The starting design is a nanobody modelled against an HPr family phosphocarrier protein from Metabacillus, where it rests on a largely helical, hydrophobic patch. The structures and binding changes described here come from computational prediction, not from observation.

Target sequence: MIKKQFKMKPNTGIARLSAMLVIVSSRFSSKIELEYQGHKVNLKNSAQSLMELMDLKLYPGCQFLITVHGVDAYEALHTINVHIREAQAVKNSKKLVLLENVKLSL

Starting nanobody: EVQLVESGGGLVQAGESLRLSCAASGSISNRLGMGWYRQPPGKQREGVAAILRTGSPFYAESVKGRFAISKANAKNTVYLQMNSLRPEDTAVYYCKVDLPGSAYWGQGTQVTVSS

Predicted complex (target, then binder):
Amino acid sequence: MIKKQFKMKPNTGIARLSAMLVIVSSRFSSKIELEYQGHKVNLKNSAQSLMELMDLKLYPGCQFLITVHGVDAYEALHTINVHIREAQAVKNSKKLVLLENVKLSL
Amino acid sequence: EVQLVESGGGLVQAGESLRLSCAASGSISNRLGMGWYRQPPGKQREGVAAILRTGSPFYAESVKGRFAISKANAKNTVYLQMNSLRPEDTAVYYCKVDLPGSAYWGQGTQVTVSS
């Protein structure tokens, strides 16, 4: 079991972040959970995961924990970290557009 | 204030189709997304399908390939096309809209699928 804490930056859209987390999590066999203010969301439950993430009321400056357990846990957490970094790097960047395309390729 | 009105539920035989509608009154221009939950008899409410403002759809594994969510932005309406219905799809179906900092639920519409 491995885990990492993340901070939500001001230009991060909750819907985009939530969709990316669900899409990326679906690629791995590990159990993946997001925790915020004592609330836990299973990221491997597709539509329910998405709606539960949006209910958490995440806002810029908040911190959340991602916990990963499974045989591909390192790859899963690394990939999540890269996608969160890219989604939060700059507004209107070429990288942000690519992350949106990944969300749409579902 | 936002109000959601579901319609389109009913009693059907297994293998038939239904289309649910959820119309929102009030402003939802800042919405994150809309979706459908269902509550089967004696069970906890579960997520069925969601659609983001951008049109990206998400489905529960149990309905993927049979159900299709869509929206009509000009009407503030989301639809759930339910094909190849099974008795286990029997539930009260609830519409939900997510806004920044809040969420609104409909009163629910009954879907009953007989074998």

Residues are numbered sequentially along each chain, not by an antibody scheme. In the nanobody's CDR2, Phe58 lies against target Ala19, Val22, Ile23, Ala47, Leu50 and Leu106. Its neighbour Tyr59 makes a backbone hydrogen bond to target Ser46, and framework Gly47 makes one to target Gln48. Nanobody Tyr37 and Ala50 meet target Met51, while nanobody Leu32, Leu52 and Asp98 gather around target Met54. In CDR3, Lys96 forms a salt bridge with target Asp55, whose negative charge also lies near that of nanobody Asp98.

Every substitution is in the nanobody. Each mutant is built from, and compared with, the template, meaning the best design so far.

What happens with F58M and Y59M, side by side in CDR2?

Result: The mutant is predicted to bind far worse. It cannot be placed reliably on the target, so its contacts are unknown. Flexible methionines replace two flat rings, and the one at 58 may cover the target's hydrophobic patch less well.

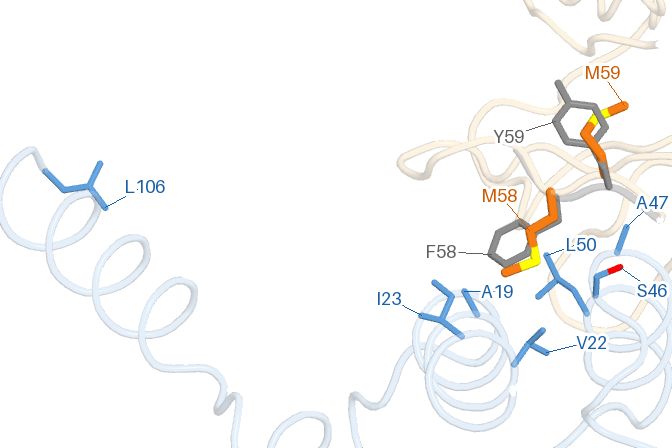
F58M and Y59M near target Val22, Ile23, Ser46 and Leu50, with old side chains gray, new ones orange and target residues blue. The close-ups each come from a single predicted structure, whose polar contacts are dashed; only those that persist from model to model count as bonds in the text.

How does Y59V fare with G101Y in CDR3?

Result: Predicted binding is much worse. Val59 keeps the bond to target Ser46, which needs only the backbone. Gly101 grazes target Lys57, whereas Tyr101 finds no lasting partner. These small differences do not explain the drop.

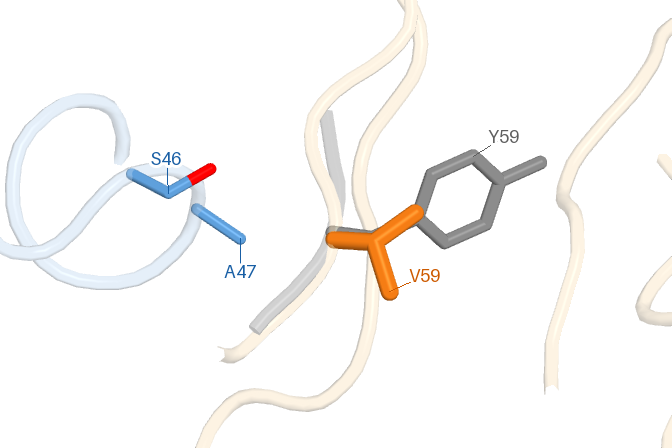
Y59V beside target Ser46 and Ala47.

What do S56T in CDR2 and K96F in CDR3 do?

Result: This pair is predicted to bind far worse, with no dependable pose. Ser56 only brushes target Leu104, but Lys96 supplies the salt bridge to target Asp55. Phenylalanine cannot pair with that charge, making K96F the likelier cause.

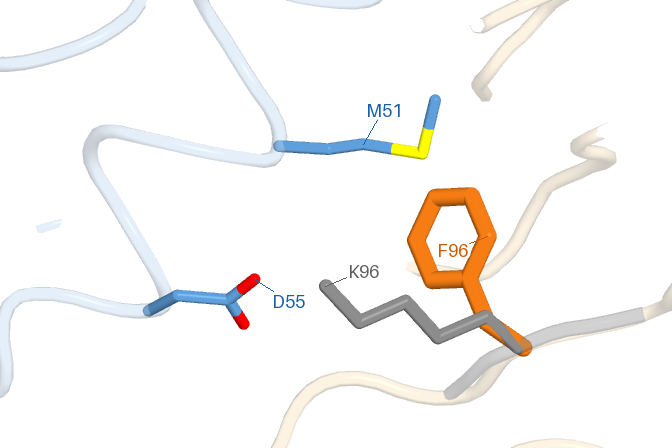
K96F near target Met51 and Asp55, with the mutant laid onto the template's pose.

What follows from F58W together with A103R in CDR3?

Result: Binding is predicted to be much worse, and the placement is uncertain. Tryptophan may be too large for the site Phe58 occupies. Arginine could in principle reach target Asp55, which Ala103 just skims, but there is no evidence that it does.

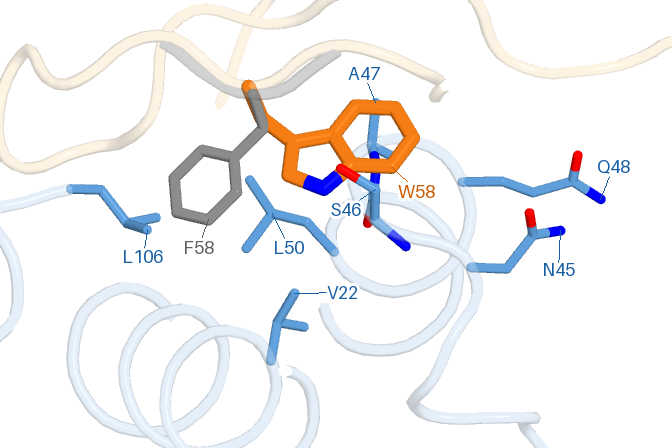
F58W near target Val22, Ala47 and Leu50, with the mutant laid onto the template's pose.

How does the nanobody respond to L32P in CDR1 and Y59L?

Result: It is predicted to bind far worse and finds no clear position. Leu32 lies against target Ala15 and Met54; proline has less reach and constrains the loop. The Tyr59 ring is also gone, so the causes cannot be separated.

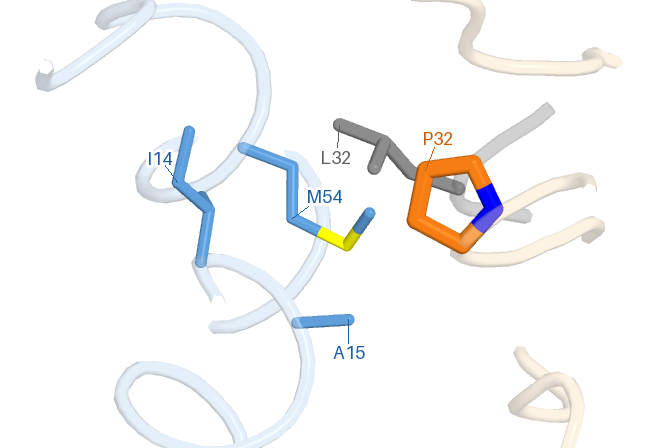
L32P near target Ile14, Ala15 and Met54.

What comes of S56F with P100V in CDR3?

Result: The mutant is predicted to bind better and becomes the template, carrying both substitutions forward. Where Ser56 only brushes target Leu104, Phe56 nestles against it and target Ile23, plausibly extending the hydrophobic interface. Nanobody position 100 has no persistent contact before or after, though valine could help through loop shape.

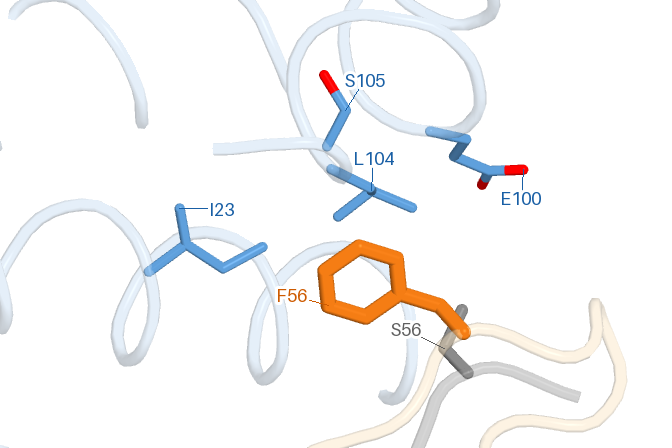
S56F near target Ile23, Glu100 and Leu104.

What is the effect of G33F in CDR1 and Y59F?

Result: The prediction is for much worse binding, without a trustworthy pose. Gly33 sits just within reach of target Met54, and a large ring may not fit there. Y59F removes only a hydroxyl, but its cost is not isolated.

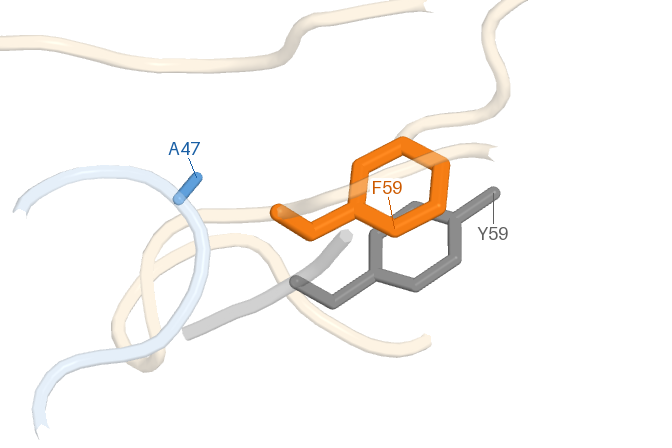
Y59F beside target Ala47.

How do G35N in CDR1 and T54S in CDR2 turn out?

Result: Together they are predicted to bind far worse, and no reliable complex emerges. Gly35 lightly touches target Met51, as Thr54 does target Glu100. Asparagine may crowd the methionine with a polar group, although such faint contacts leave the explanation open.

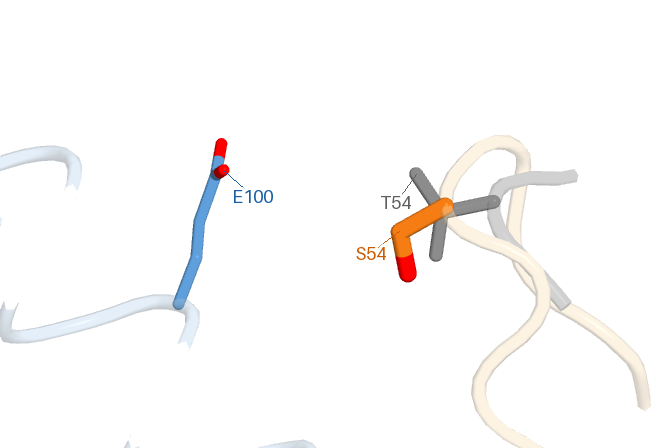
T54S beside target Glu100.

What does F58M do when paired with Y59V?

Result: Predicted binding is again much worse. Met58 retains target Val22 and Ala47 and meets Ser46, but loses the ring's contacts with target Ala19, Ile23 and Leu50. Val59 keeps its backbone bond. Nanobody Leu52 and Lys96 gain contact with target Met54 and Met51 respectively, apparently too little to compensate.

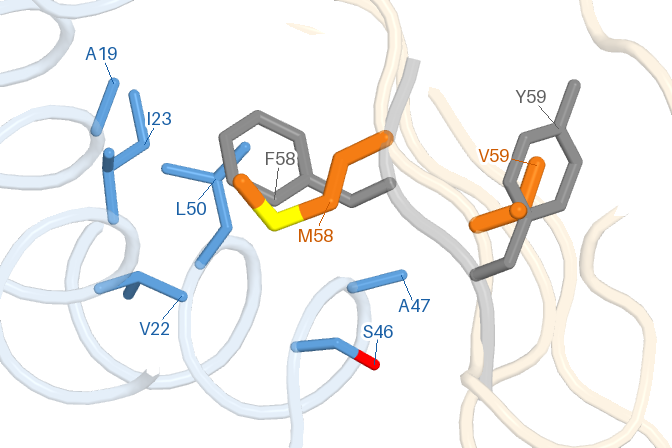
F58M and Y59V near target Ala19, Val22, Ile23, Ser46 and Leu50.

What about L32I with T54Y?

Result: The mutant is predicted to bind far worse, with its position unresolved. In this template Leu32 meets target Ile14, Ala15 and Met54. Isoleucine branches nearer the backbone and may fit differently, while tyrosine adds considerable bulk near target Glu100.

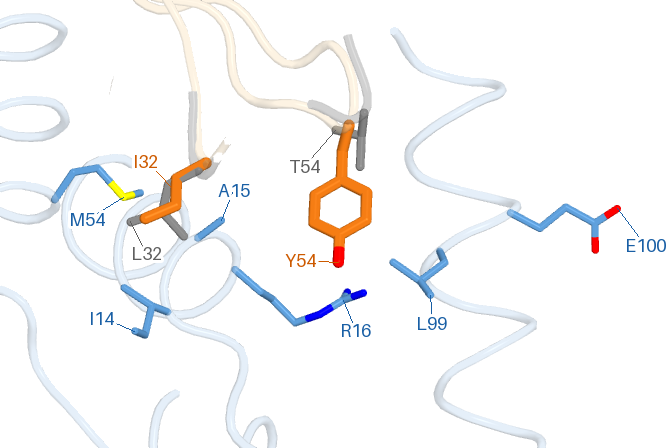
L32I and T54Y near target Ile14, Ala15, Met54 and Glu100.

How does G35S perform alongside F56V?

Result: Much worse binding is predicted, and the mutant has no settled placement. Valine may be too short to reach target Ile23 and Leu104 as Phe56 does. Serine, meanwhile, puts a polar side chain where Gly35 approaches target Met51.

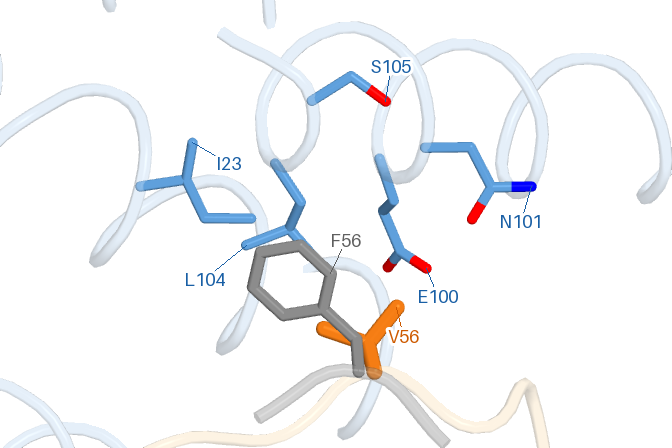
F56V near target Ile23, Glu100 and Leu104.

What happens when G35N accompanies F58S?

Result: This mutant is predicted to bind far worse, and it adopts a different pose. Asn35 hydrogen bonds to target Glu75, and Ser58 to the backbone of target Val71. These bonds belong to another site and seem a poor exchange for the hydrophobic contacts of Phe58.

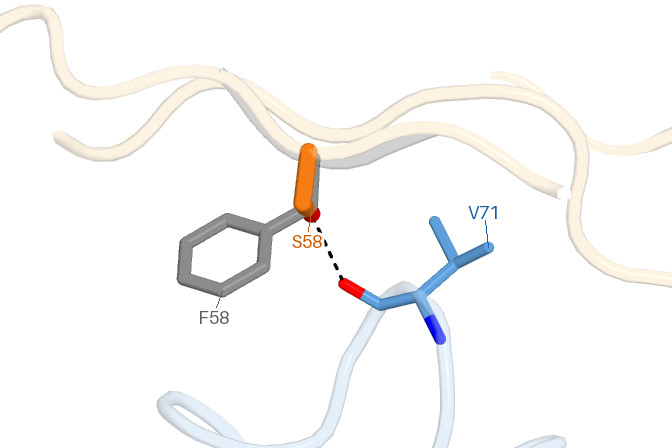
F58S beside target Val71, with the template laid onto the new pose.

Where do F58M and Y59T lead?

Result: They lead to much worse predicted binding. Met58 meets target Val22, Ser46, Ala47 and Leu50, yet misses Ala19 and Ile23. Thr59 preserves the backbone bond. Nanobody Phe56 picks up target Ala19 and nanobody Leu52 picks up target Met54, so contacts can shift around without restoring the predicted fit.

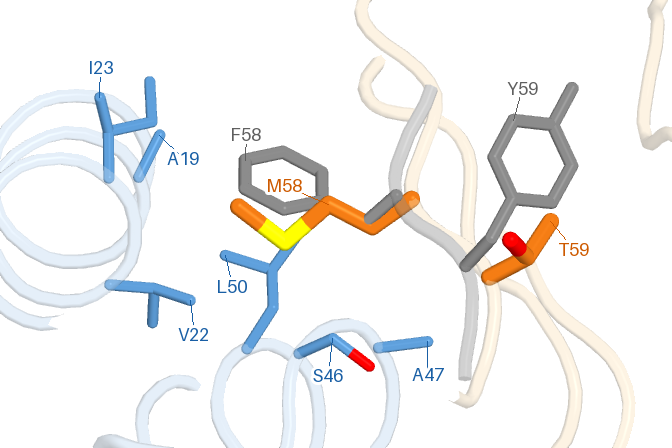
F58M and Y59T near target Ala19, Val22, Ile23, Ser46 and Leu50.

What do L52G and Y59W, both in CDR2, produce?

Result: The nanobody is predicted to bind far worse and cannot be positioned with confidence. Glycine removes the side chain that rests on target Leu50, probably leaving a gap. Tryptophan enlarges the ring at 59, with unknown effect on the bond to target Ser46.

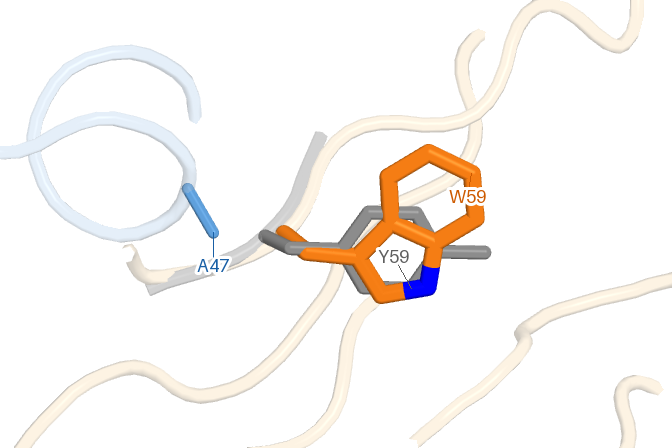
Y59W beside target Ala47, with the mutant laid onto the template's pose.

How do L32M and F58L compare with the template?

Result: They are predicted to bind much worse, leaving the pose in doubt. Both new side chains are hydrophobic, which suggests that shape matters too: leucine lacks the broad face of Phe58, and methionine lacks the branch of Leu32.

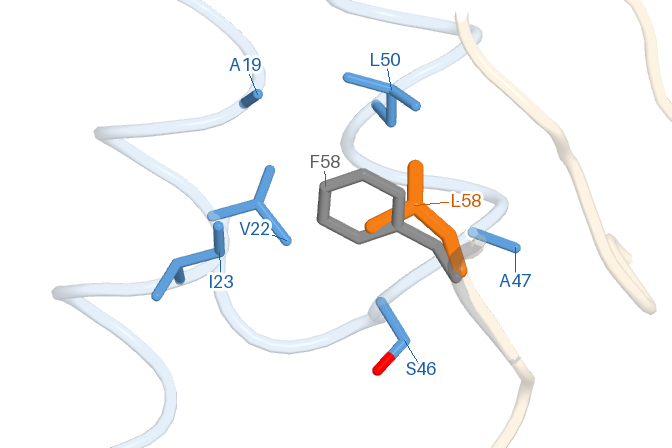
F58L near target Ala19, Val22, Ile23 and Leu50, with the mutant laid onto the template's pose.

What is the outcome of G33V with F56L?

Result: This mutant is predicted to bind better, and it becomes the template with both substitutions. Where Gly33 only grazes target Met54, Val33 fits against it and target Leu50. Leu56 gives up the close contacts of Phe56, keeping just a light touch on target Ile23. Nanobody Lys96 gains a hydrogen bond to the backbone of target Met51. Valine filling a small hydrophobic space is a plausible reason, though it is not tested alone.

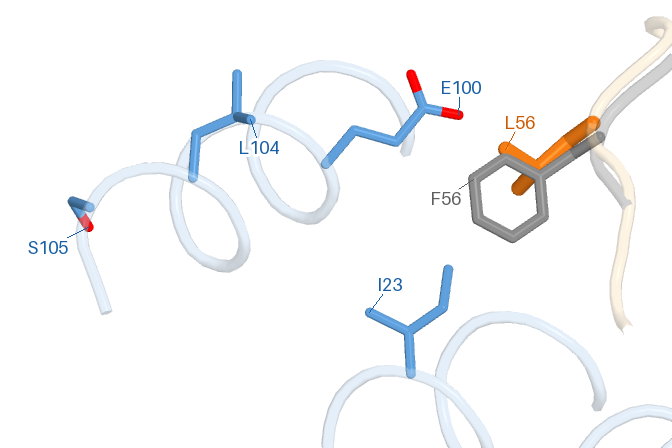
F56L near target Ile23, Glu100 and Leu104.

How does L32F combine with F58S?

Result: Predicted binding is far worse, and no credible pose is found. Serine is too small and polar to replace Phe58 on the hydrophobic patch. A ring at 32 seems not to compensate and may crowd target Ala15 and Met54.

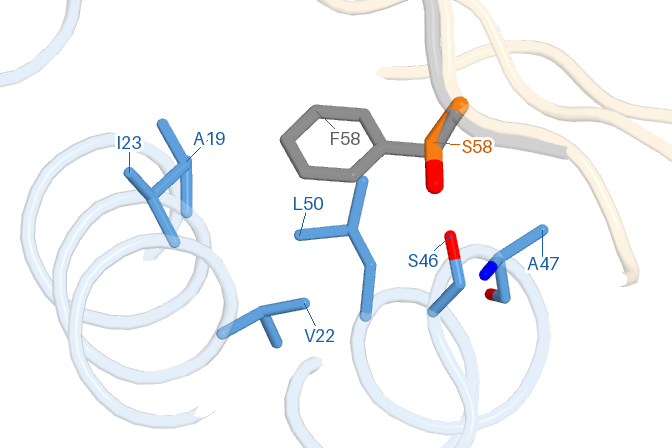
F58S near target Ala19, Val22, Ile23 and Leu50, with the mutant laid onto the template's pose.

What do V33T and Y59V change?

Result: The mutant is predicted to bind much worse. Thr33 keeps target Met54 but loses Leu50, while Val59 still bonds to target Ser46. Nanobody Ala50 and Leu52 part from target Ala47 and Leu50 respectively, and Lys96 loses its backbone partner, target Met51. Swapping a methyl for a hydroxyl may loosen this nonpolar region, but Y59V also appears in other poorly predicted mutants.

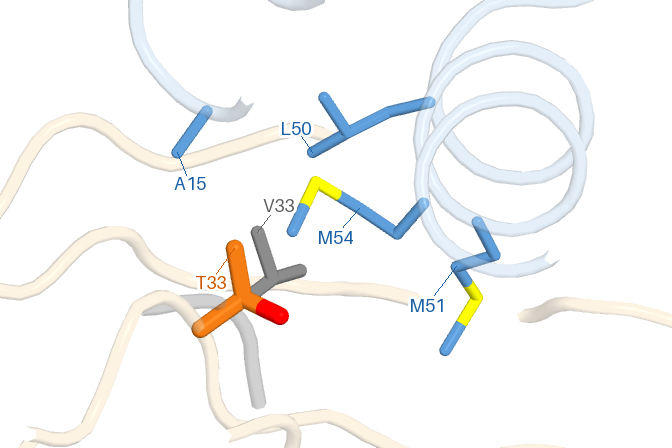
V33T near target Ala15, Leu50, Met51 and Met54.

What happens with D98T and G101D in CDR3?

Result: The mutant is predicted to bind about as well as the template, which is retained. Thr98 keeps contact with target Met54 and removes the like charge near target Asp55. Asp101, like the glycine, only skims target Lys57, though nanobody Leu99 gains a backbone hydrogen bond to that lysine. Nanobody Leu32, Val33 and Leu52 lose target Ala15, Leu50 and Ala19 respectively, so gains and losses may cancel.

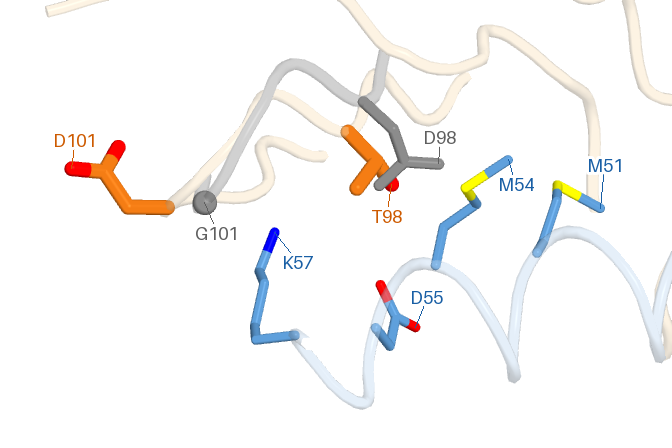
D98T and G101D near target Met54, Asp55 and Lys57.

The best design overall carries G33V, S56L (by way of phenylalanine) and P100V. It is predicted to bind far better than the starting nanobody, with a confidently modelled interface.

Final nanobody: EVQLVESGGGLVQAGESLRLSCAASGSISNRLVMGWYRQPPGKQREGVAAILRTGLPFYAESVKGRFAISKANAKNTVYLQMNSLRPEDTAVYYCKVDLVGSAYWGQGTQVTVSS

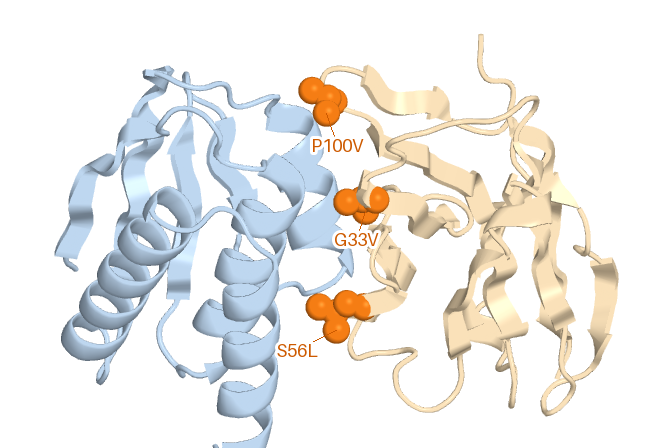
The final complex, with the target pale blue, the nanobody pale orange and the side chains at 33, 56 and 100 as orange spheres.

For this target, the predictions favor a closely fitted hydrophobic surface supported by a few polar links. Nanobody Phe58 spans target Ala19, Val22, Ile23, Ala47 and Leu50. Nanobody Leu32, Val33 and Leu52 cover the adjoining surface through target Ala15, Leu50 and Met54, while nanobody Tyr37 and Ala50 meet target Met51. A small nonpolar side chain appears to suit position 33, and both improved designs have a sizeable hydrophobic one at 56. The polar links are backbone bonds from nanobody Gly47 and Tyr59 to target Gln48 and Ser46, and a positive charge at 96 facing target Asp55.

The predictions argue against replacing nanobody Phe58, Leu32, Gly35 or Tyr59, although the backbone bond does not explain the preference for tyrosine. They also discourage a bulky or polar residue at 33, and the loss of Leu52 or Lys96. Positions 98 and 101 look more tolerant, at least of threonine and aspartate together. Since every mutant pairs two substitutions, each of these preferences remains an inference.